The target is the hybrid sensory histidine kinase TorS from Enterobacteriaceae, and its site poses a problem of mixed chemistry. Its helices display a tryptophan, leucines and a methionine alongside small polar side chains and charges of both signs, so a binder must cover nonpolar surface while accommodating groups that are otherwise content in water.

Target sequence: MVRRLLLLGNAVQALETLQNSEPFAAALVDFDLPDIDGITLARQLAQQYPSLVLIGFSAHVIDETLRQRTSSLFRGIIPKPVPREVLGQLLAHYLQLQVNNDQPLDVSQLNEDAHLMGAEKIHEWLILFKQHALPLLDEIDIARASQDNEKIKRAAHQLKSSCSSLGMRSASQQCAQLEQQPLSAPLPHEEITRSVAALEAWLIRKT

Starting design, a 68-residue minibinder: GREEQVREHREAAEEKVEELIEIFGDDKPFLLLQFLIAYDRFKARLPPGMSEEEFEELFEELRERIAQ

This is the structural model for those sequences.
């Protein structure tokens, strides 16, 4: 059975949609709505539709102040920007939907790191990873187009190690496959994007 | 005992940094990221016999290897 999800682009559209259609299981509430504060909208929705699961969508850093303001209203908060495929995975997580049996994160490693150092350190590492992964992905694109086997292997090896350090198990394994078969294995771009989103969702739950 | 735990921690840190240099030596931004991750993890697991000053001295020596 497919559960219905409401994407809310503005408060007027949100209220009209909910009044005029079949019940929704969840709503994604944008904190940056043009006509109302998203937290204010969420309170209105929770009062009118008490069974509706609310998931926040925010460009703001998730800090203690935002958590205190939102903890009773939202199942979770998803950061912006996020690719659509990644958004689907985050939504499935908060709705406890079965996404697939592939597990992108080494949760045991991440839980140990967070226990020892705090989730803020892992977030710091992820910020730096995102800044540096794009050049390696671009290098792989160029090297694949020119069939430069050695450059693909080196960039894949570096990405494999960086993904492993951040607990991105599935992405690291895909980079390992690319290292072994540089000219034929799938490129890791989508898997890395998926893994970054999964790690961001995991970090939101720990903070 | 404690001396063996400190020796093992030092050896593991040195081995890790040599591995990072081998993997990332020509990509300094990624090498720096990996060094910071290693530093944080080893510091979080500091054995009882190793002082914080001893640890920082070790990692300063390792950082100098990365700068070369």
């Amino acid at each position: 059975m497919v559960r219905r999800l409401l994407l809310l682009g503005n408060a007027v559209q949100a209220l009209e949609t909910l009044q005029n259609s079949e019940p929704f299981a969840a709503a994604l509430v944008d904190f940056d709505l043009p006509d109302i504060d998203g937290i204010t909208l969420a309170r209105q929705l929770a009062q009118q539709y008490p069974s509706l699961v609310l998931i926040g969508f925010s460009a703001h850093v998730i800090d203690e102040t935002l958590r205190q303001r939102t903890s009773s209203l939202f199942r979770g908060i998803i950061p912006k920007p996020v690719p659509r495929e990644v958004l689907g995975q985050l939504l499935a997580h908060y709705l406890q939907l079965q996404v697939n049996n592939d597990q992108p994160l080494d949760v045991s490693q991440l839980n140990e790191d967070a226990h020892l150092m705090g989730a803020e350190k892992i977030h710091e590492w992820l910020i730096l990873f995102k800044q540096h992964a794009l050049p390696l992905l671009d290098e792989i694109d160029i090297a694949r187009a020119s069939q430069d086997n050695e450059k693909i292997k080196r960039a894949a090896h570096q990405l494999k190690s960086s993904c492993s350090s951040l607990g991105m198990r599935s992405a690291s394994q895909q980079c390992a496959q690319l290292e072994q078969q540089p000219l034929s294995a799938p490129l890791p771009h989508e898997e890395i994007t998926r893994s970054v989103a999964a790690l961001e969702a995991w970090l939101i739950r720990k903070t | 005992g404690r001396e063996e735990q400190v020796r093992e921690h030092r050896e593991a840190a040195e081995e890790k940094v040599e591995e990072l240099i081998e993997i990332f030596g020509d990509d300094k931004p990624f090498l720096l990221l990996q060094f910071l991750i290693a530093y944080d993890r080893f510091k979080a697991r500091l054995p009882p016999g190793m002082s914080e000053e001893e640890f920082e001295e070790l990692f300063e020596e390792l950082r100098e290897r990365i700068a070369q």

The binder meets the site with the end of its first helix, the loop that follows and one face of its second helix. Each variant is built on the running best and compared with it. All structures and effects described here come from computation, and none was measured in an experiment.

## Variant 1: F24Y

F24Y, at the end of the binder's first helix, is predicted to be tolerated, with no clear gain or loss. Phe24 rests against the target's Gln158 and Ser161. Tyrosine keeps both contacts and adds hydrogen bonds to the backbone of Gln158 and Ser162 and to the Ser162 side chain. These bonds may only repay the cost of taking a hydroxyl out of water. The starting design remains the running best.

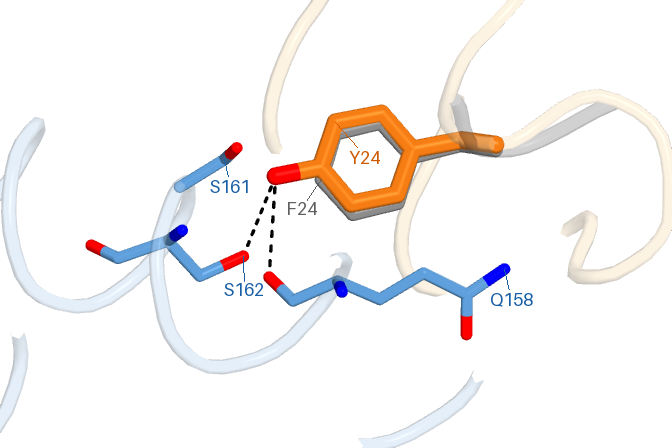
F24Y, with the old side chain in gray, the new one in orange and the target's Gln158, Ser161 and Ser162 in blue. Here and below, any dashes link polar atoms that lie close in one sampled model; the discussion ignores those that don't recur across predictions.

## Variant 2: A44V

In the second helix, A44V gives a predicted loss. Ala44 lies against the target's Met117, whereas the valine variant cannot be placed reliably on the target. A branched side chain may need more room than this spot offers, and alanine stays.

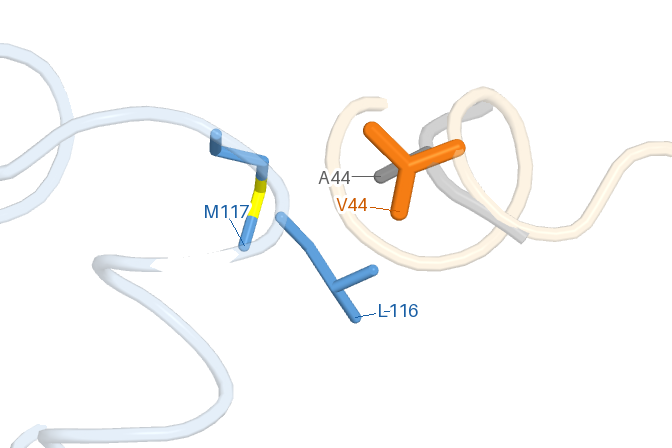
A44V beside the target's Leu116 and Met117.

## Variant 3: I37M

The I37M variant is expected to be a weaker binder. Ile37, midway along the second helix, touches the target's Trp125 and Ser165. Methionine yields no trustworthy model of the complex, so a preference for a compact, branched side chain is only an inference. Ile37 is retained.

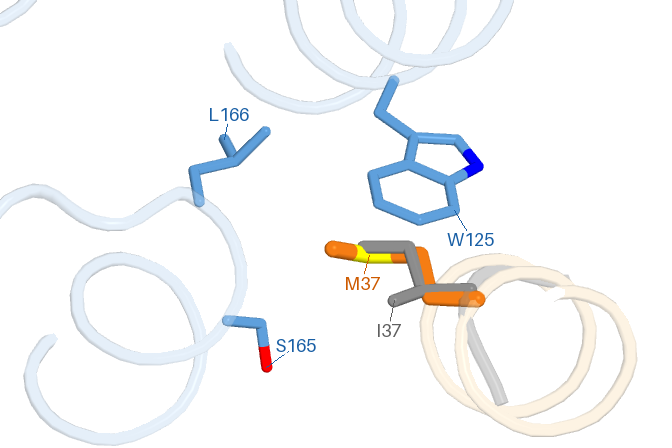
I37M with the target's Trp125, Ser165 and Leu166.

## Variant 4: Q34M

Q34M, a turn earlier in the same helix, brings a predicted gain. Gln34 hydrogen-bonds to the target's Ser162 and Ser165, while methionine simply packs against Ser162. Elsewhere, the binder's Arg41 gains contact with Ser165, and its Pro29 eases away from the target's His132. A polar surface need not require a polar partner: methionine plausibly costs less to bury than an amide. This variant becomes the running best.

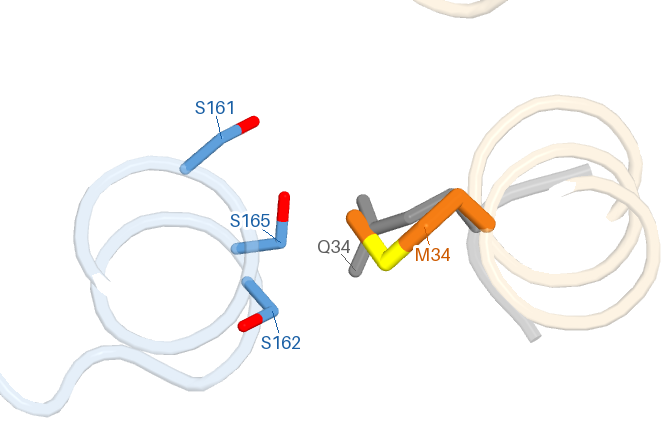
Q34M facing the target's Ser161, Ser162 and Ser165.

## Variant 5: P29L

The predicted effect of P29L, near the start of the second helix, is negative. Pro29 now only grazes the target's His132, and leucine makes fuller contact with it, so the contacts do not explain the loss. Proline is kept.

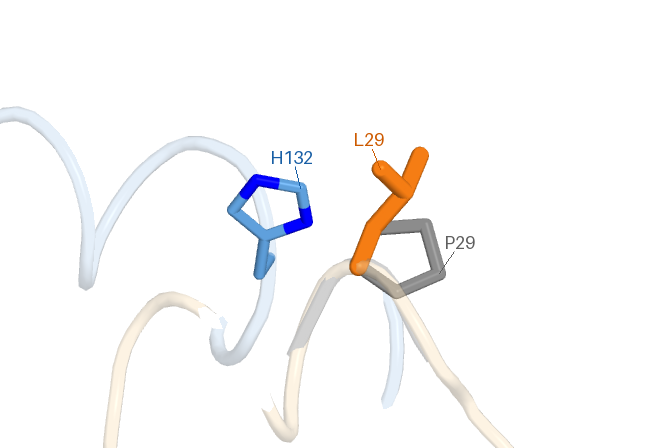
P29L next to the target's His132.

## Variant 6: I37V

I37V is predicted to be neutral. In the running best, the binder's Ile37 leans on the target's Trp125, and valine does the same with one carbon fewer. Taken with I37M, this suggests that branching close to the backbone matters more than the extra carbon. The running best keeps isoleucine.

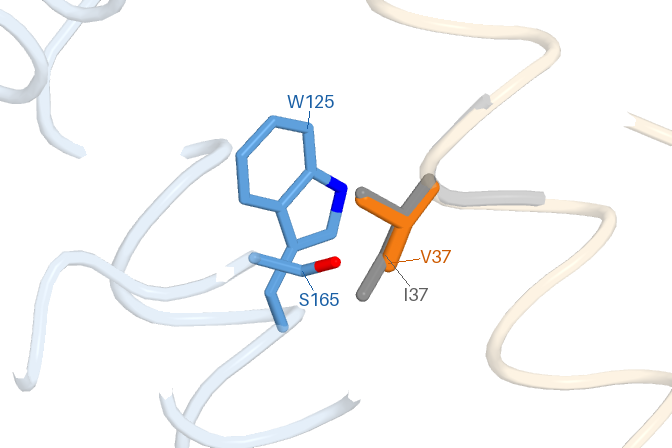
I37V with the target's Trp125 and Ser165.

## Variant 7: F24Y with Met34

Made on the design carrying Met34, F24Y produces a large predicted loss. Tyrosine preserves the ring's contacts with the target's Gln158 and Ser161 and again bonds to the backbone of Gln158 and Ser162, though not to the Ser162 side chain. Nothing here readily accounts for so steep a drop, but it shows that one change can fare differently in closely related designs. Phe24 stays.

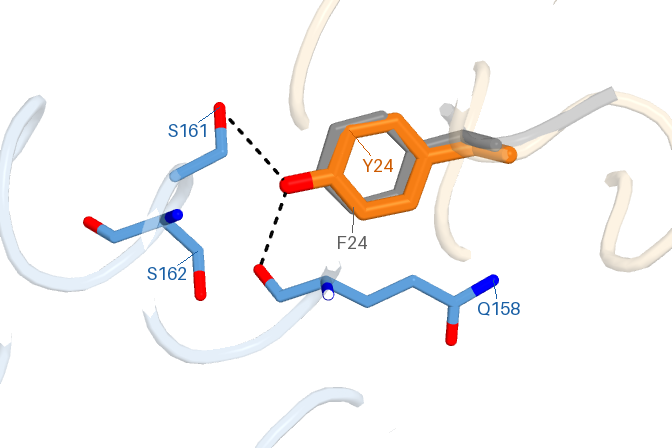
F24Y near the target's Gln158, Ser161 and Ser162.

## Variant 8: R45Y

R45Y, at the far end of the second helix's binding face, is predicted to be severely damaging. Arg45 forms salt bridges with the target's Glu112 and Asp113 and lies along Glu112 and Leu116. Tyrosine still touches Leu116 and hydrogen-bonds to Glu112, but both salt bridges disappear. A neutral ring is probably a poor match for two neighboring acids, and the change is dropped.

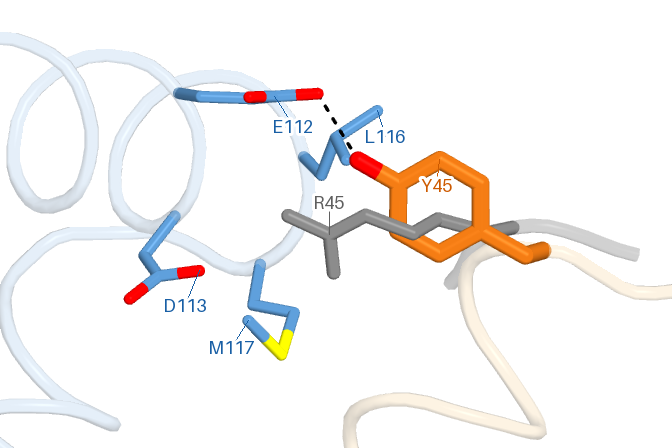
R45Y among the target's Glu112, Asp113, Leu116 and Met117.

## Variant 9: R45K

At the same position, R45K is predicted to destabilize the complex. Lysine holds on to the target's Glu112 by a salt bridge and touches Leu116, but no longer pairs with Asp113. Charge alone seems insufficient: arginine's broad guanidinium group can span two carboxylates more easily than lysine's single amine. Arg45 remains.

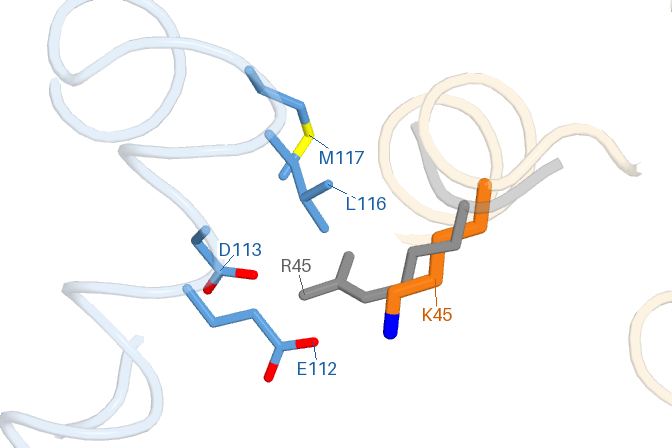
R45K with the target's Glu112, Asp113, Leu116 and Met117.

## Variant 10: A44L

With A44L, the design is expected to be a much weaker binder. As with valine, no dependable bound arrangement emerges to show what replaces alanine's contact with the target's Met117. Both results are consistent with a tight space beside the second helix, and Ala44 is kept.

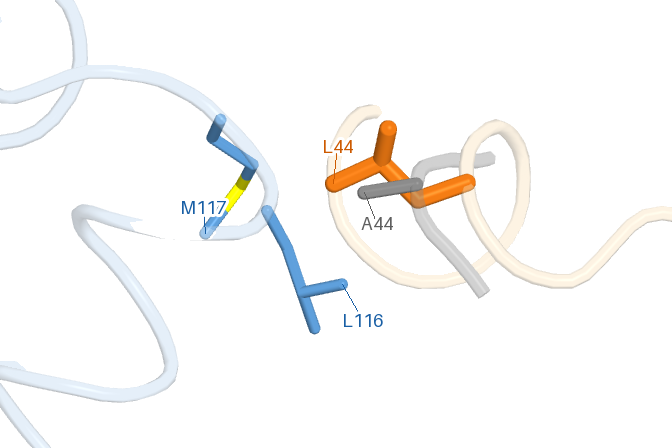
A44L beside the target's Leu116 and Met117.

## Variant 11: P29T

P29T has a strongly negative predicted effect. Like leucine, threonine sits against the target's His132, which proline only brushes. Since added contact helps neither variant, proline's value may lie in its rigid ring, which could set the backbone where the second helix begins. The running best is unchanged.

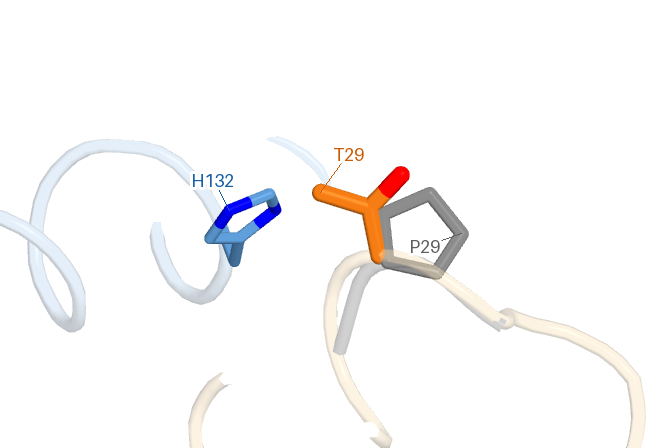
P29T next to the target's His132.

## Variant 12: R41M

A large predicted loss follows from R41M in the second helix. Arg41 forms a salt bridge with the target's Asp113, touches Trp125 and Ser165, and hydrogen-bonds to the Ser165 backbone. Methionine retains only the Trp125 contact. It appears to mimic arginine's nonpolar stem while lacking the charged tip that links two parts of the site. Arginine stays.

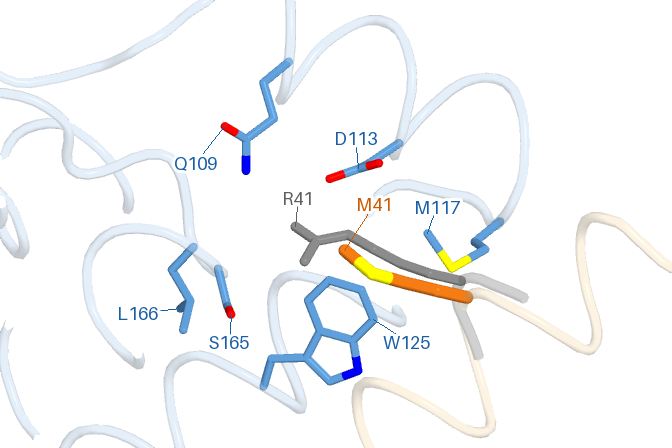
R41M with the target's Asp113, Trp125, Ser165 and nearby residues.

## Variant 13: D40Y

D40Y, one residue earlier, is predicted to destabilize the complex greatly. Asp40 lies against the target's Lys121 and Trp125, making a salt bridge with the first and a hydrogen bond with the second. The tyrosine variant's placement is too uncertain to interpret, though lost charge and added bulk are both plausible causes. The change is not carried forward.

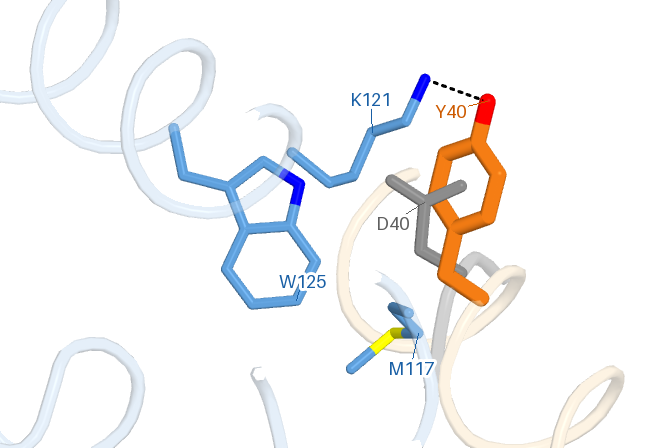
D40Y near the target's Met117, Lys121 and Trp125.

## Variant 14: F30M

Early in the second helix, F30M is predicted to be advantageous. Phe30 contacts the target's His132, Leu136 and Ser162, whereas methionine settles against His132 and Ala133. The binder's Pro29 and Leu36 also gain contacts with His132 and Trp125 respectively, while its Arg41 loses its packing against Ser165. A flexible chain in place of a rigid ring may let the helix seat more comfortably. Met30 joins Met34 in the running best.

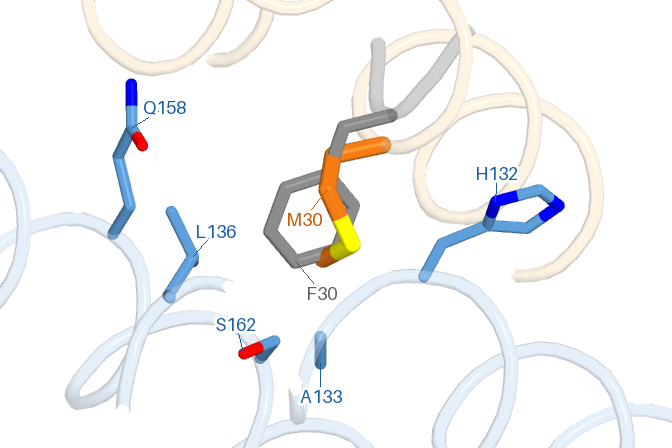
F30M among the target's His132, Ala133, Leu136, Gln158 and Ser162.

## Variant 15: D27N

D27N, in the loop between the first two helices, is predicted to stabilize the complex. Asp27 scarcely reaches the target's Leu136 and Gln158, but asparagine forms a hydrogen bond with Gln158. The amide is similar in size, can donate as well as accept a hydrogen bond, and removes a charge with no evident partner, which together may explain the gain. Asn27 is carried forward.

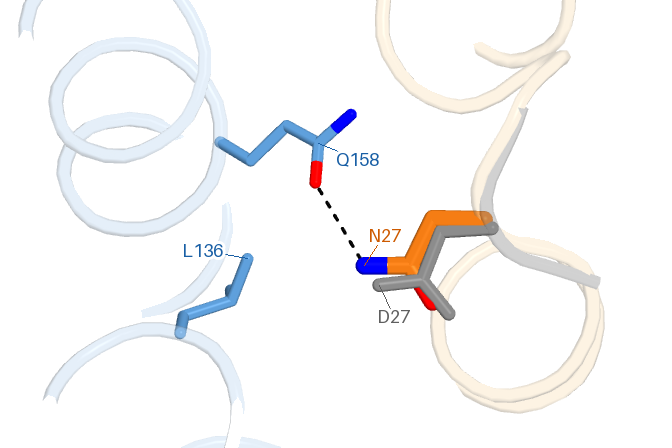
D27N with the target's Leu136 and Gln158.

## Variant 16: M30Q

M30Q results in a predicted loss. In the running best, Met30 rests on the target's His132 and Leu136; glutamine instead touches Ala133 and hydrogen-bonds to Ser162. The binder's Ile23 gains a backbone hydrogen bond to the target's Arg154, and its Met34 reaches Ser165, but its Arg45 loses the salt bridge to Asp113. The new contacts apparently do not make up for that bridge and the nonpolar cover over Leu136. Met30 stays.

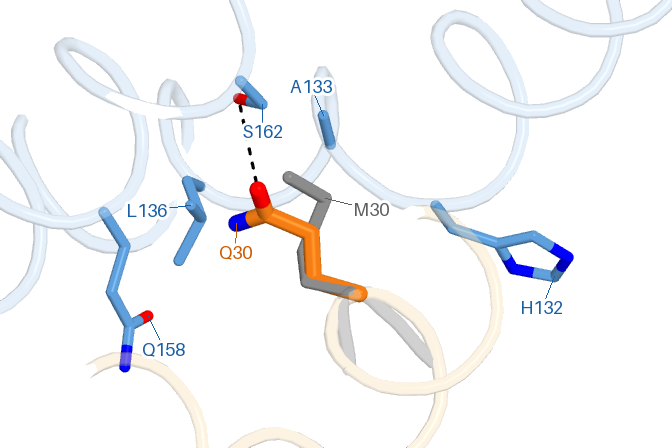
M30Q, with the old binder laid onto the new pose, near the target's His132, Ala133, Leu136 and Ser162.

## Variant 17: F24Y with Asn27, Met30 and Met34

In this setting, F24Y leaves predicted binding about the same. Tyrosine keeps phenylalanine's contact with the target's Gln158, gives up Ser161, and bonds to the backbone of Gln158 and Ser162. The bond to the Ser162 side chain is missing here too, so its absence alone cannot explain variant 7. Phe24 is retained.

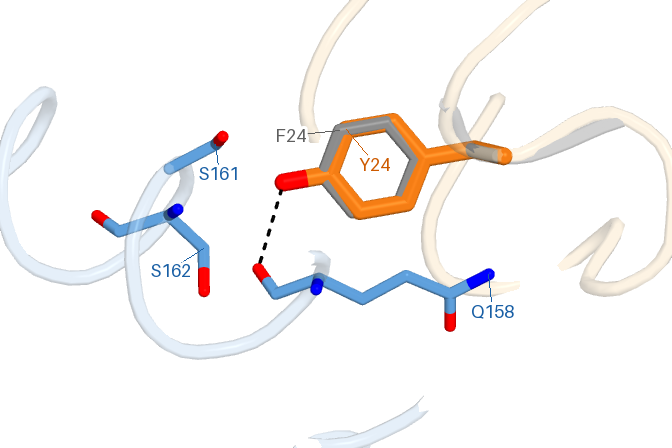
F24Y alongside the target's Gln158, Ser161 and Ser162.

## The overall best design

The best design is variant 15, which combines Q34M, F30M and D27N. It is expected to be a much stronger binder than the starting design, and its interface is modelled with confidence.

Final sequence: GREEQVREHREAAEEKVEELIEIFGDNKPMLLLMFLIAYDRFKARLPPGMSEEEFEELFEELRERIAQ

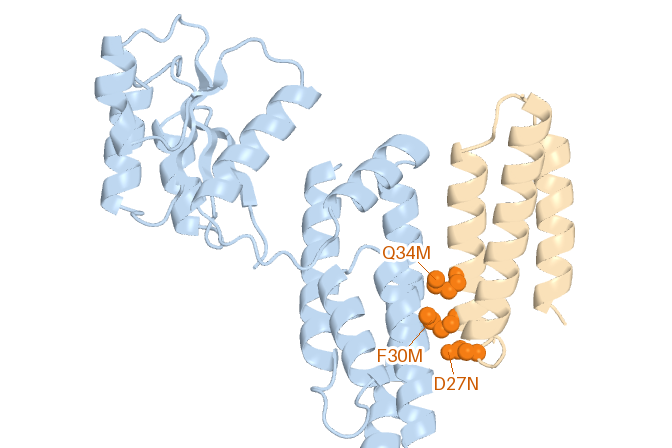
The whole final complex, with the target in pale blue, the binder in pale orange and the side chains that differ from the start as orange spheres.

## What TorS wants from a binder

The predictions favor a second helix that matches the target's charges: Asp40 opposite Lys121, Arg41 opposite Asp113, and Arg45 spanning Glu112 and Asp113. Beside these, the binder's Leu33, Leu36 and Ile37 cover the target's Trp125, with valine tolerated at position 37. The preferred side chains elsewhere on this helix are a small alanine at 44, proline at 29, and flexible, nonpolar methionines at 30 and 34.

Around the target's Gln158, the models favor a neutral amide at binder position 27 and give no reason to replace Phe24. The binder's Ile23 also contacts Gln158, and its Asp26 pairs with the target's Arg154, although these two positions, like 33 and 36, are never varied.

The predictions argue against replacing the charged residues at 40, 41 and 45, even with lysine at 45, and against added bulk at 44, methionine at 37, glutamine at 30 or 34, and leucine or threonine at 29. They also discourage judging a change by its hydrogen bonds alone, since Tyr24 adds them in every setting tried without a predicted gain.